User: The target is a helix-turn-helix transcriptional regulator from Phascolarctobacterium succinatutens.

Target sequence: MRVTLEAARRNAGFSQKEAAKELNISRDSLRFYEQYKKSPRIDLAIKMAQLYRCTLGDIIFLKENIA

Starting minibinder: MSKEDRKRLIELFEKYDRLLKLGPAGLKESLDTVAKLFLLAEKNKDENEFAKELYDAKIDSSPFGEEGRKMHRKLAKVVKKYR

This is the structural model for those sequences.
């Protein structure tokens, strides 16, 4: 079962501020990714999966793939 | 780069290509496969031109939606060049 990007972060125990710091992005950028207003490039997506201790395929990165 | 890693890079691309042809059913595993491809290319990029070109195809690439098809075409060209 795939999880939303926000759920993956919360499951890993990170606040948005903490995760943004570890990923070297702004908190606003992380918020936009989690709201599906933009999608990350492959480098950042892999870093997110690694930080959240998931595989890339476990995380939903596009709004249309939630339903 | 070892002969094993070179063989593995090609195998990972071929698996990625097959999984994309499955459409939505292959999506999760295709993403996991292409992530493994880029990590292995990163491991070898400083000593091998094939790995370097695969890794460079990652720059400004997104595996999602239409950008994912563009990324796949870039990777296919590199594999064809070095196969």

Reply: All the structures and binding outcomes here are computed predictions, not measurements.

User: The first step is p.Phe38Thr, in the binder's second helix, where Phe38 packs against the target's Ile42. Is the variant predicted to bind less well than the starting design?

Reply: No, it is predicted to bind better, and becomes the parent. Thr38 lies against the target's Ile46, while the binder's Val34 picks up Ile42 and its Leu39 reaches Ile46. The smaller side chain may let this helix settle against the hydrophobic patch.

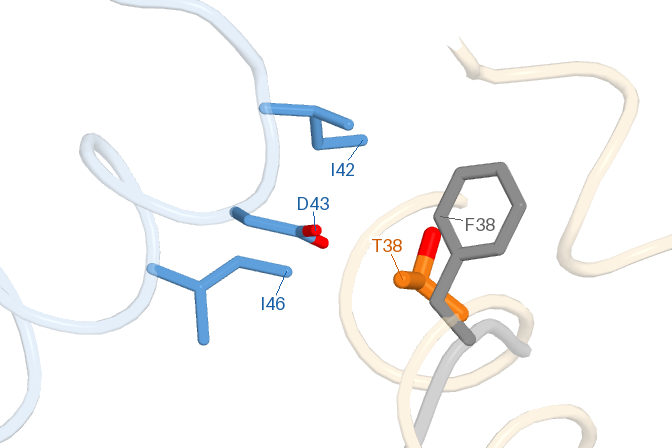
The p.Phe38Thr site with target Ile42, Asp43 and Ile46, showing the old side chain in gray, the new in orange and target residues in blue. Here and below, any dashes link polar atoms that lie close in one sampled model; a bond that most other predictions lack is treated as absent in the text.

User: Lys58, in the binder's third helix, rests on the target's Ile42 and Asp43 and forms a salt bridge with the latter. Does p.Lys58Pro improve or worsen predicted binding?

Reply: It worsens it greatly, so the parent stays. Pro58 makes no lasting contact with the target. Proline lacks a backbone NH and strains helices, so a distorted third helix is a plausible cause.

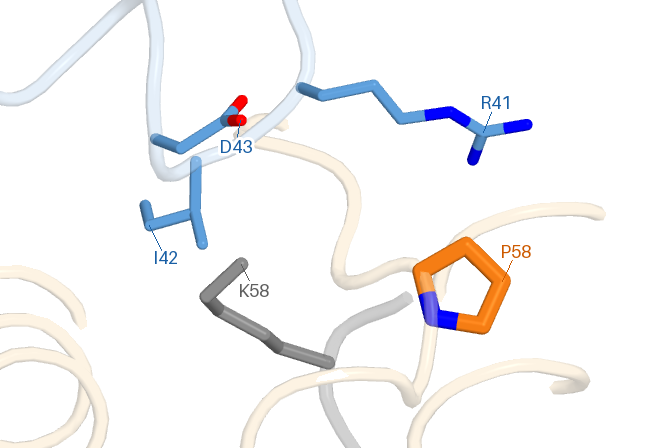
The p.Lys58Pro site with target Arg41, Ile42 and Asp43.

User: Asp32, in the second helix, hydrogen bonds to the target's Thr55 and the backbone of Leu56 and Gly57. Does p.Asp32Tyr outperform the parent in the predictions?

Reply: No, it underperforms badly and is dropped. The complex cannot be placed with confidence, so new contacts are unknown. A small carboxylate suits the backbone NH groups at the start of a target helix, and a bulky ring probably cannot take over that role.

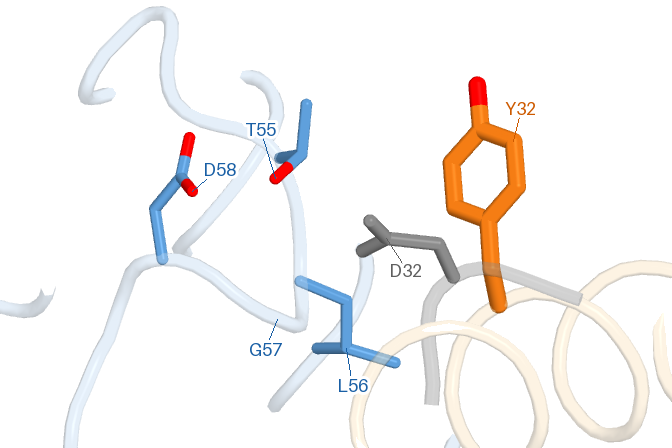
The p.Asp32Tyr site with target Thr55, Leu56, Gly57 and Asp58.

User: Phe64, in a binder loop, nestles among the target's Pro40, Ala45, Phe61 and Leu62. Assess whether p.Phe64Met damages predicted binding.

Reply: It does, severely, and the parent keeps Phe64. Met64 holds only Leu62, and the binder's Asp32 loses its bond to the target's Leu56 backbone. A slim, flexible chain apparently cannot fill this pocket as a flat ring does.

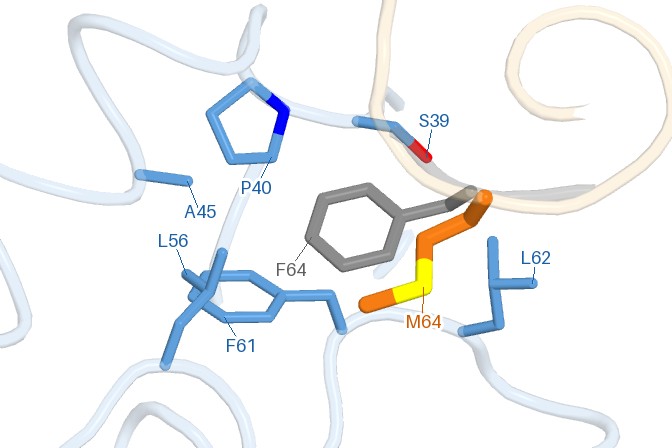
The p.Phe64Met site with target Ser39, Pro40, Ala45, Leu56, Phe61 and Leu62.

User: Ala35, in the second helix, sits against the target's Ile46 and Leu56. Is p.Ala35Val expected to make the binder stickier?

Reply: No, much less sticky, so it is discarded. Val35 touches the same residues, but the binder's Leu39 comes away from Ile46. Valine branches right beside the backbone, which may crowd this close approach and is also less favorable in a helix.

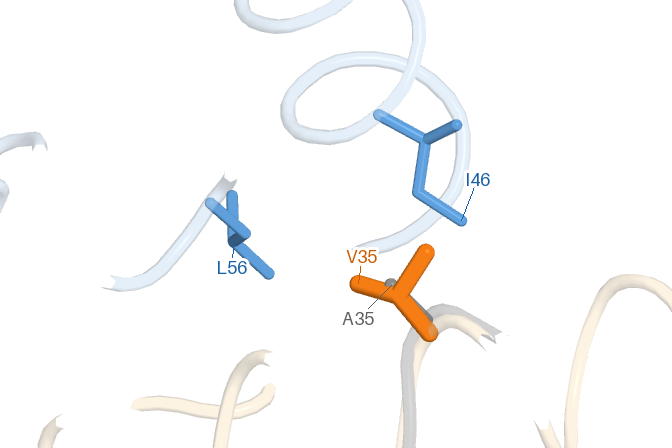
The p.Ala35Val site with target Ile46 and Leu56.

User: Next is p.Lys58Met, replacing the lysine that touches the target's Ile42 and pairs with Asp43. Is this variant predicted to bind less well than the parent?

Reply: No, it is predicted to bind far better, and the new parent carries Thr38 and Met58. Yet Met58 only grazes Ile42, and the binder's Leu39 loses its packing on Ile46, so the contacts do not explain the gain. The salt bridge looks dispensable, which points to helix disruption as proline's problem.

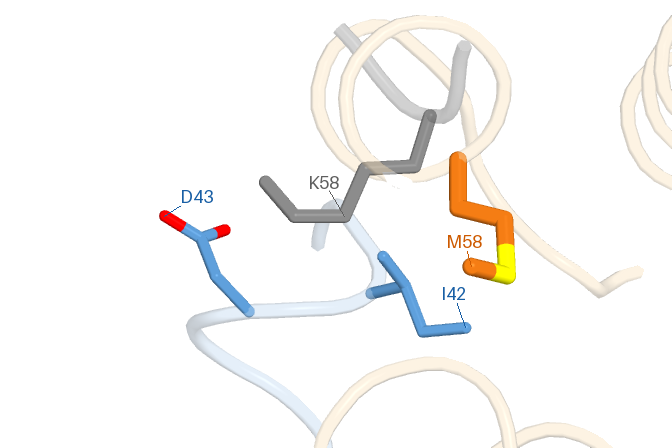
The p.Lys58Met site with target Ile42 and Asp43.

User: In the second helix, Ala35 packs against the target's Ile46 and Leu56, while Leu39 skims Ile46 and Gln50. Does p.Ala35Glu/p.Leu39Met improve or worsen predicted binding?

Reply: Neither; it looks neutral, and the parent stands. Glu35 keeps alanine's contacts and adds a hydrogen bond to the Leu56 backbone, while Met39 just brushes Gln50. The mutations could offset each other, but a longer side chain can evidently fit at 35, suggesting that valine's trouble is its branching.

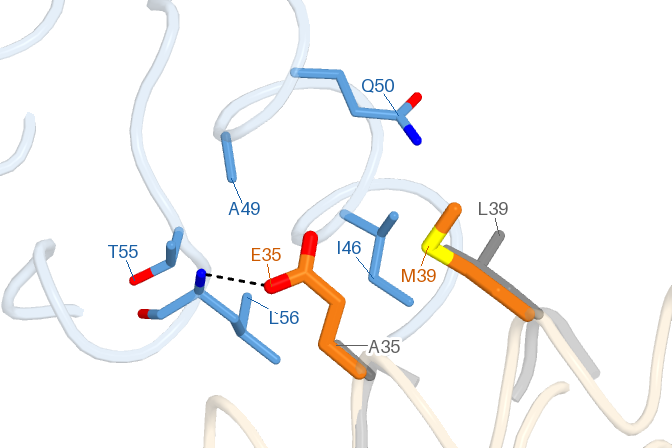
The p.Ala35Glu/p.Leu39Met sites with target Ile46, Ala49, Gln50, Thr55 and Leu56.

User: Asp32 now bonds to the target's Thr55 and the Gly57 backbone, and Ala35 still meets Ile46 and Leu56. Is p.Asp32Glu/p.Ala35Val predicted to outperform the parent?

Reply: No, it falls far behind and is set aside. Glu32 keeps Thr55 but loses the backbone bond and brings its negative charge near the target's Asp58, which the binder's Lys28 no longer packs against. Val35 retains alanine's contacts. Repulsion may contribute, but valine alone is very costly in an earlier parent, so glutamate's share is unclear.

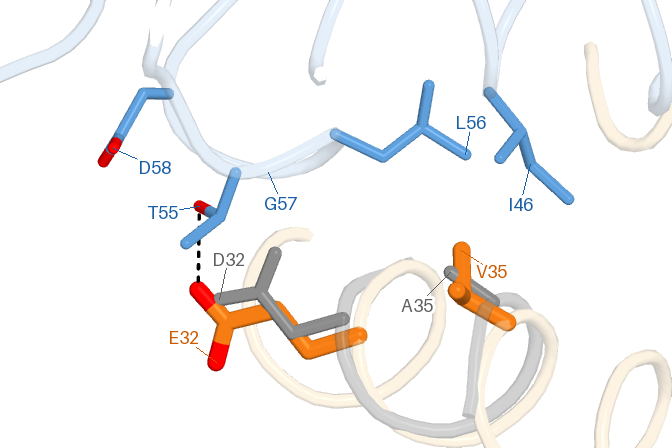
The p.Asp32Glu/p.Ala35Val sites with target Ile46, Thr55, Leu56, Gly57 and Asp58.

User: The mutation p.Phe64Tyr adds a hydroxyl to the loop ring that contacts the target's Pro40, Ala45, Phe61 and Leu62. Assess whether it damages predicted binding.

Reply: It does; binding suffers heavily in the model, and Phe64 stays. Tyr64 keeps Phe61 and Leu62 but loses Pro40 and Ala45. Elsewhere, the binder's Leu39 regains the target's Ile46, and Lys28 stops packing on Asp58. The pocket seems too snug or too nonpolar for the hydroxyl.

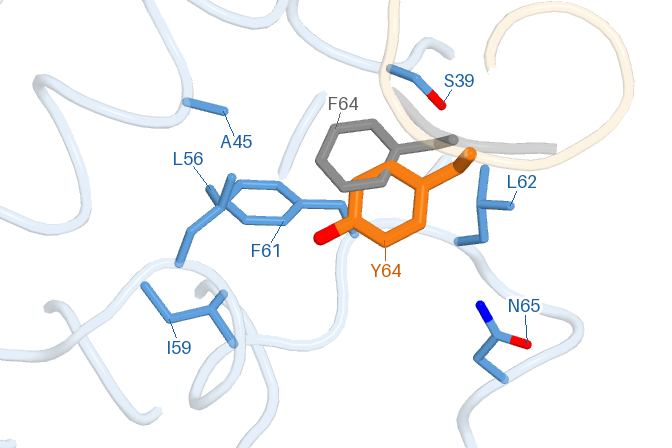
The p.Phe64Tyr site with target Ser39, Ala45, Leu56, Ile59, Phe61, Leu62 and Asn65.

User: Leu27, early in the second helix, makes only glancing contact with the target's Arg2 and Asn65. Is p.Leu27Ala expected to make the binder stickier?

Reply: No, far less sticky, so Leu27 remains. Ala27 has no persistent target contact. Losing such light touches hardly explains so large a drop; the leucine may also support the binder's own packing.

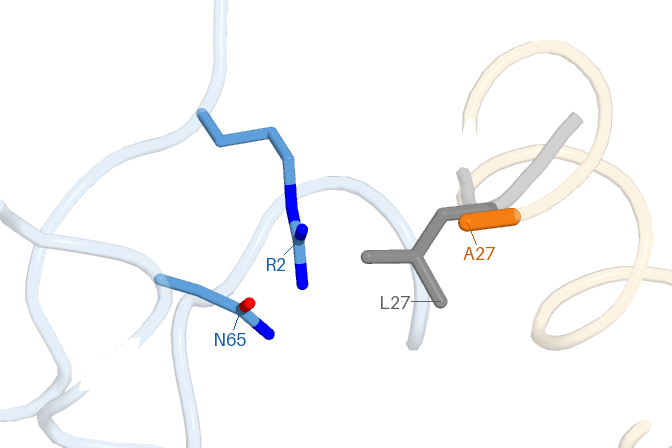
The p.Leu27Ala site with target Arg2 and Asn65.

User: Thr38 rests on the target's Ile46, and the loop residue Ser61 makes a backbone-to-backbone hydrogen bond with its Ile42. Is p.Thr38Phe/p.Ser61Gly predicted to bind less well than the parent?

Reply: No, it is predicted to bind better, giving a parent with Phe38, Met58 and Gly61. The restored ring spans Ile42, Asp43 and Ile46, Gly61 keeps the backbone bond, and the binder's Leu39 packs on Ile46. Since threonine beats phenylalanine in the first step, the ring may fit better alongside Met58 or a more flexible loop. Neither mutation can be credited alone.

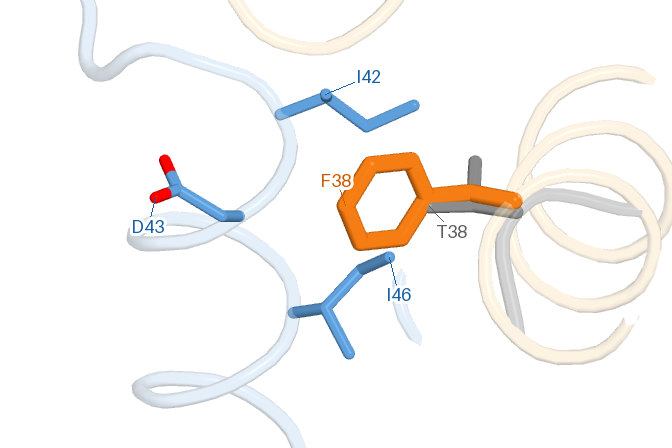
The p.Thr38Phe site with target Ile42, Asp43 and Ile46.

User: Met71, in the binder's fourth helix, leans on the target's Ile42. Does p.Met71Gln improve or worsen predicted binding?

Reply: Neither; it comes out about level, and Met71 is retained. Gln71 scarcely reaches Ile42, and the binder's Ser62 loses a hydrogen bond to the target's Pro40 backbone. Both contacts seem secondary, perhaps because other binder residues still cover Ile42.

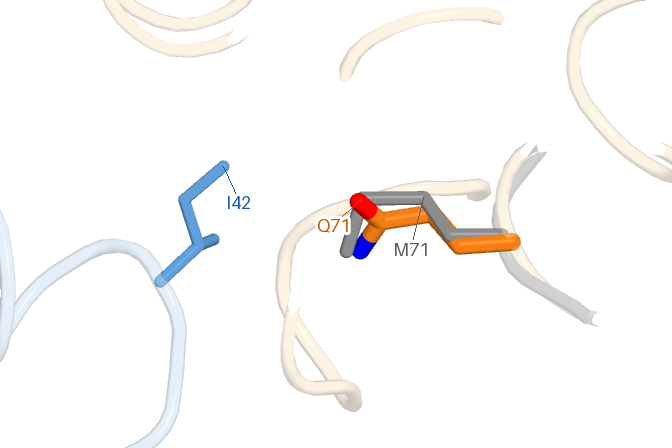
The p.Met71Gln site with target Ile42.

User: In the second helix, Lys28 lies over the target's Gly57 and forms a salt bridge with Asp58, while Leu39 contacts Ile46. Is p.Lys28Tyr/p.Leu39Phe predicted to outperform the parent?

Reply: No, it does much worse and is not kept. Tyr28 touches the target's Arg2 and Gly57 and bonds to the Asn65 backbone, but the salt bridge is gone. Phe39 stays on Ile46, and the binder's Phe64 gains the target's Ser39. The lost charge pair or crowding by either ring could be responsible; this step cannot separate them.

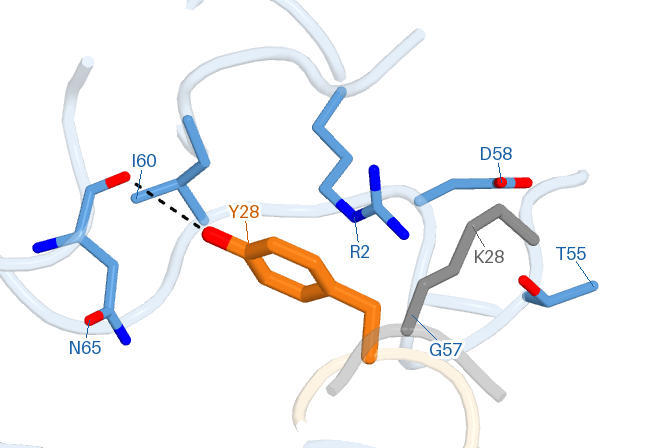
The p.Lys28Tyr site with target Arg2, Thr55, Gly57, Asp58, Ile60 and Asn65.

User: Ile59, in the third helix, packs against the target's Asp43. Assess whether p.Ile59Ser damages predicted binding.

Reply: It doesn't; predicted binding holds steady, and the parent is unchanged. Ser59 only brushes the target's Arg41 and Ile42. A hydrophobic side chain against a charged aspartate probably contributes little, so little is lost.

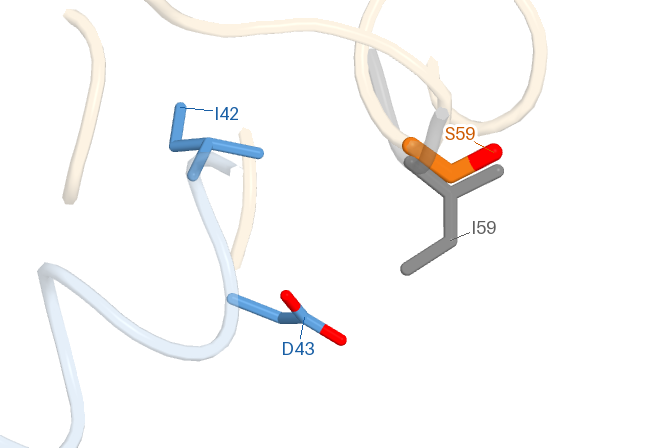
The p.Ile59Ser site with target Ile42 and Asp43.

User: Phe38 covers the target's Ile42, Asp43 and Ile46, and Phe64 sits among its Pro40, Ala45, Phe61 and Leu62. Is p.Phe38Leu/p.Phe64Leu expected to make the binder stickier?

Reply: No, much less sticky, so both rings stay. Leu38 keeps the isoleucines, while Leu64 loses Pro40 and Ala45, as methionine and tyrosine do there. The binder's Leu39 also leaves Ile46, and Ser62 loses its bond to Pro40. That recurring pattern makes position 64 the likelier cause, though a cost from Leu38 is not excluded.

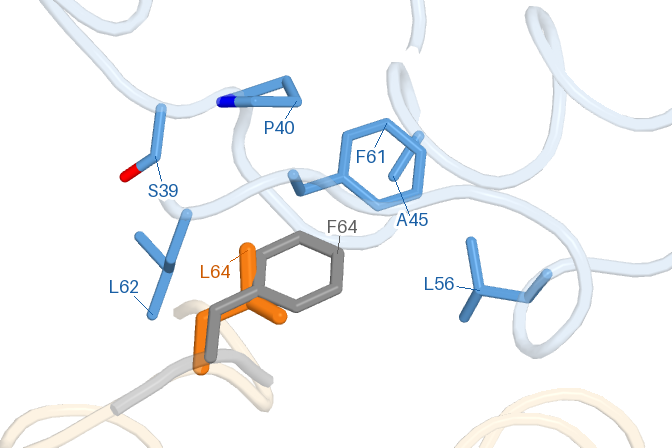
The p.Phe64Leu site with target Ser39, Pro40, Ala45, Leu56, Phe61 and Leu62.

User: With p.Phe38Met, a flexible chain replaces the ring on the target's Ile42, Asp43 and Ile46. Is the variant predicted to bind less well than the parent?

Reply: No, about as well, and the parent keeps Phe38. Met38 gives up Asp43 but holds both isoleucines, suggesting that nonpolar cover matters more here than an aromatic ring.

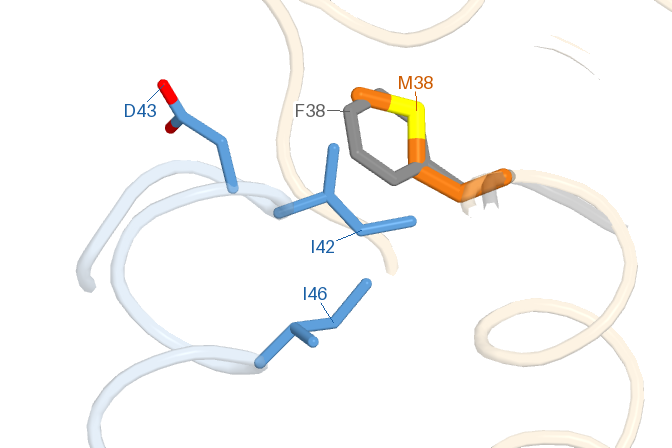
The p.Phe38Met site with target Ile42, Asp43 and Ile46.

User: Which design is best overall, and what does this target want from a binder?

Reply: The best carries p.Lys58Met/p.Ser61Gly, with position 38 back at phenylalanine. It is predicted to bind far better than the start, with a confidently modelled interface.

Final sequence: MSKEDRKRLIELFEKYDRLLKLGPAGLKESLDTVAKLFLLAEKNKDENEFAKELYDAMIDGSPFGEEGRKMHRKLAKVVKKYR

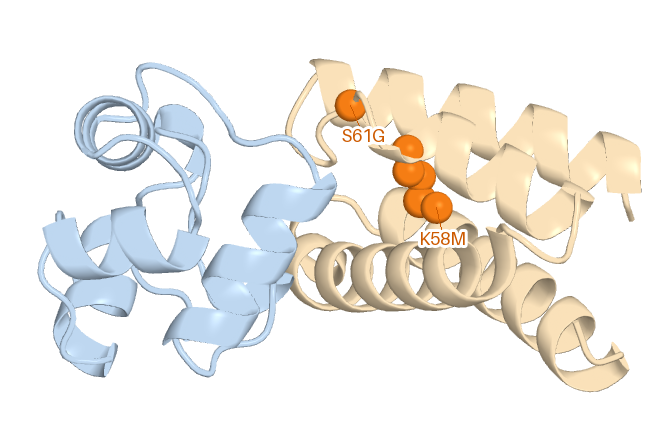
The final complex, with the target pale blue, the binder pale orange and side chains that differ from the start as orange spheres.

The predictions favor phenylalanine at binder position 64, filling the pocket of target Pro40, Ala45, Phe61 and Leu62, and aspartate at 32, bonding to target Thr55 and the neighboring backbone. They favor nonpolar cover for the target's Ile42, Ile46 and Leu56, supplied by binder Leu31, Val34, Ala35, Phe38, Leu39 and Pro63, with methionine also acceptable at 38. The binder's Gly61 holds a backbone bond to target Ile42.

Binder Leu27 and Met58 are favored for reasons their contacts leave unclear, and Lys28 opposite the target's Asp58 is worth keeping, though it is never changed alone. Positions 59 and 71 tolerate the polar replacements tried. The predictions argue against proline at 58, valine at 35, tyrosine at 32, alanine at 27, and methionine, tyrosine or probably leucine at 64.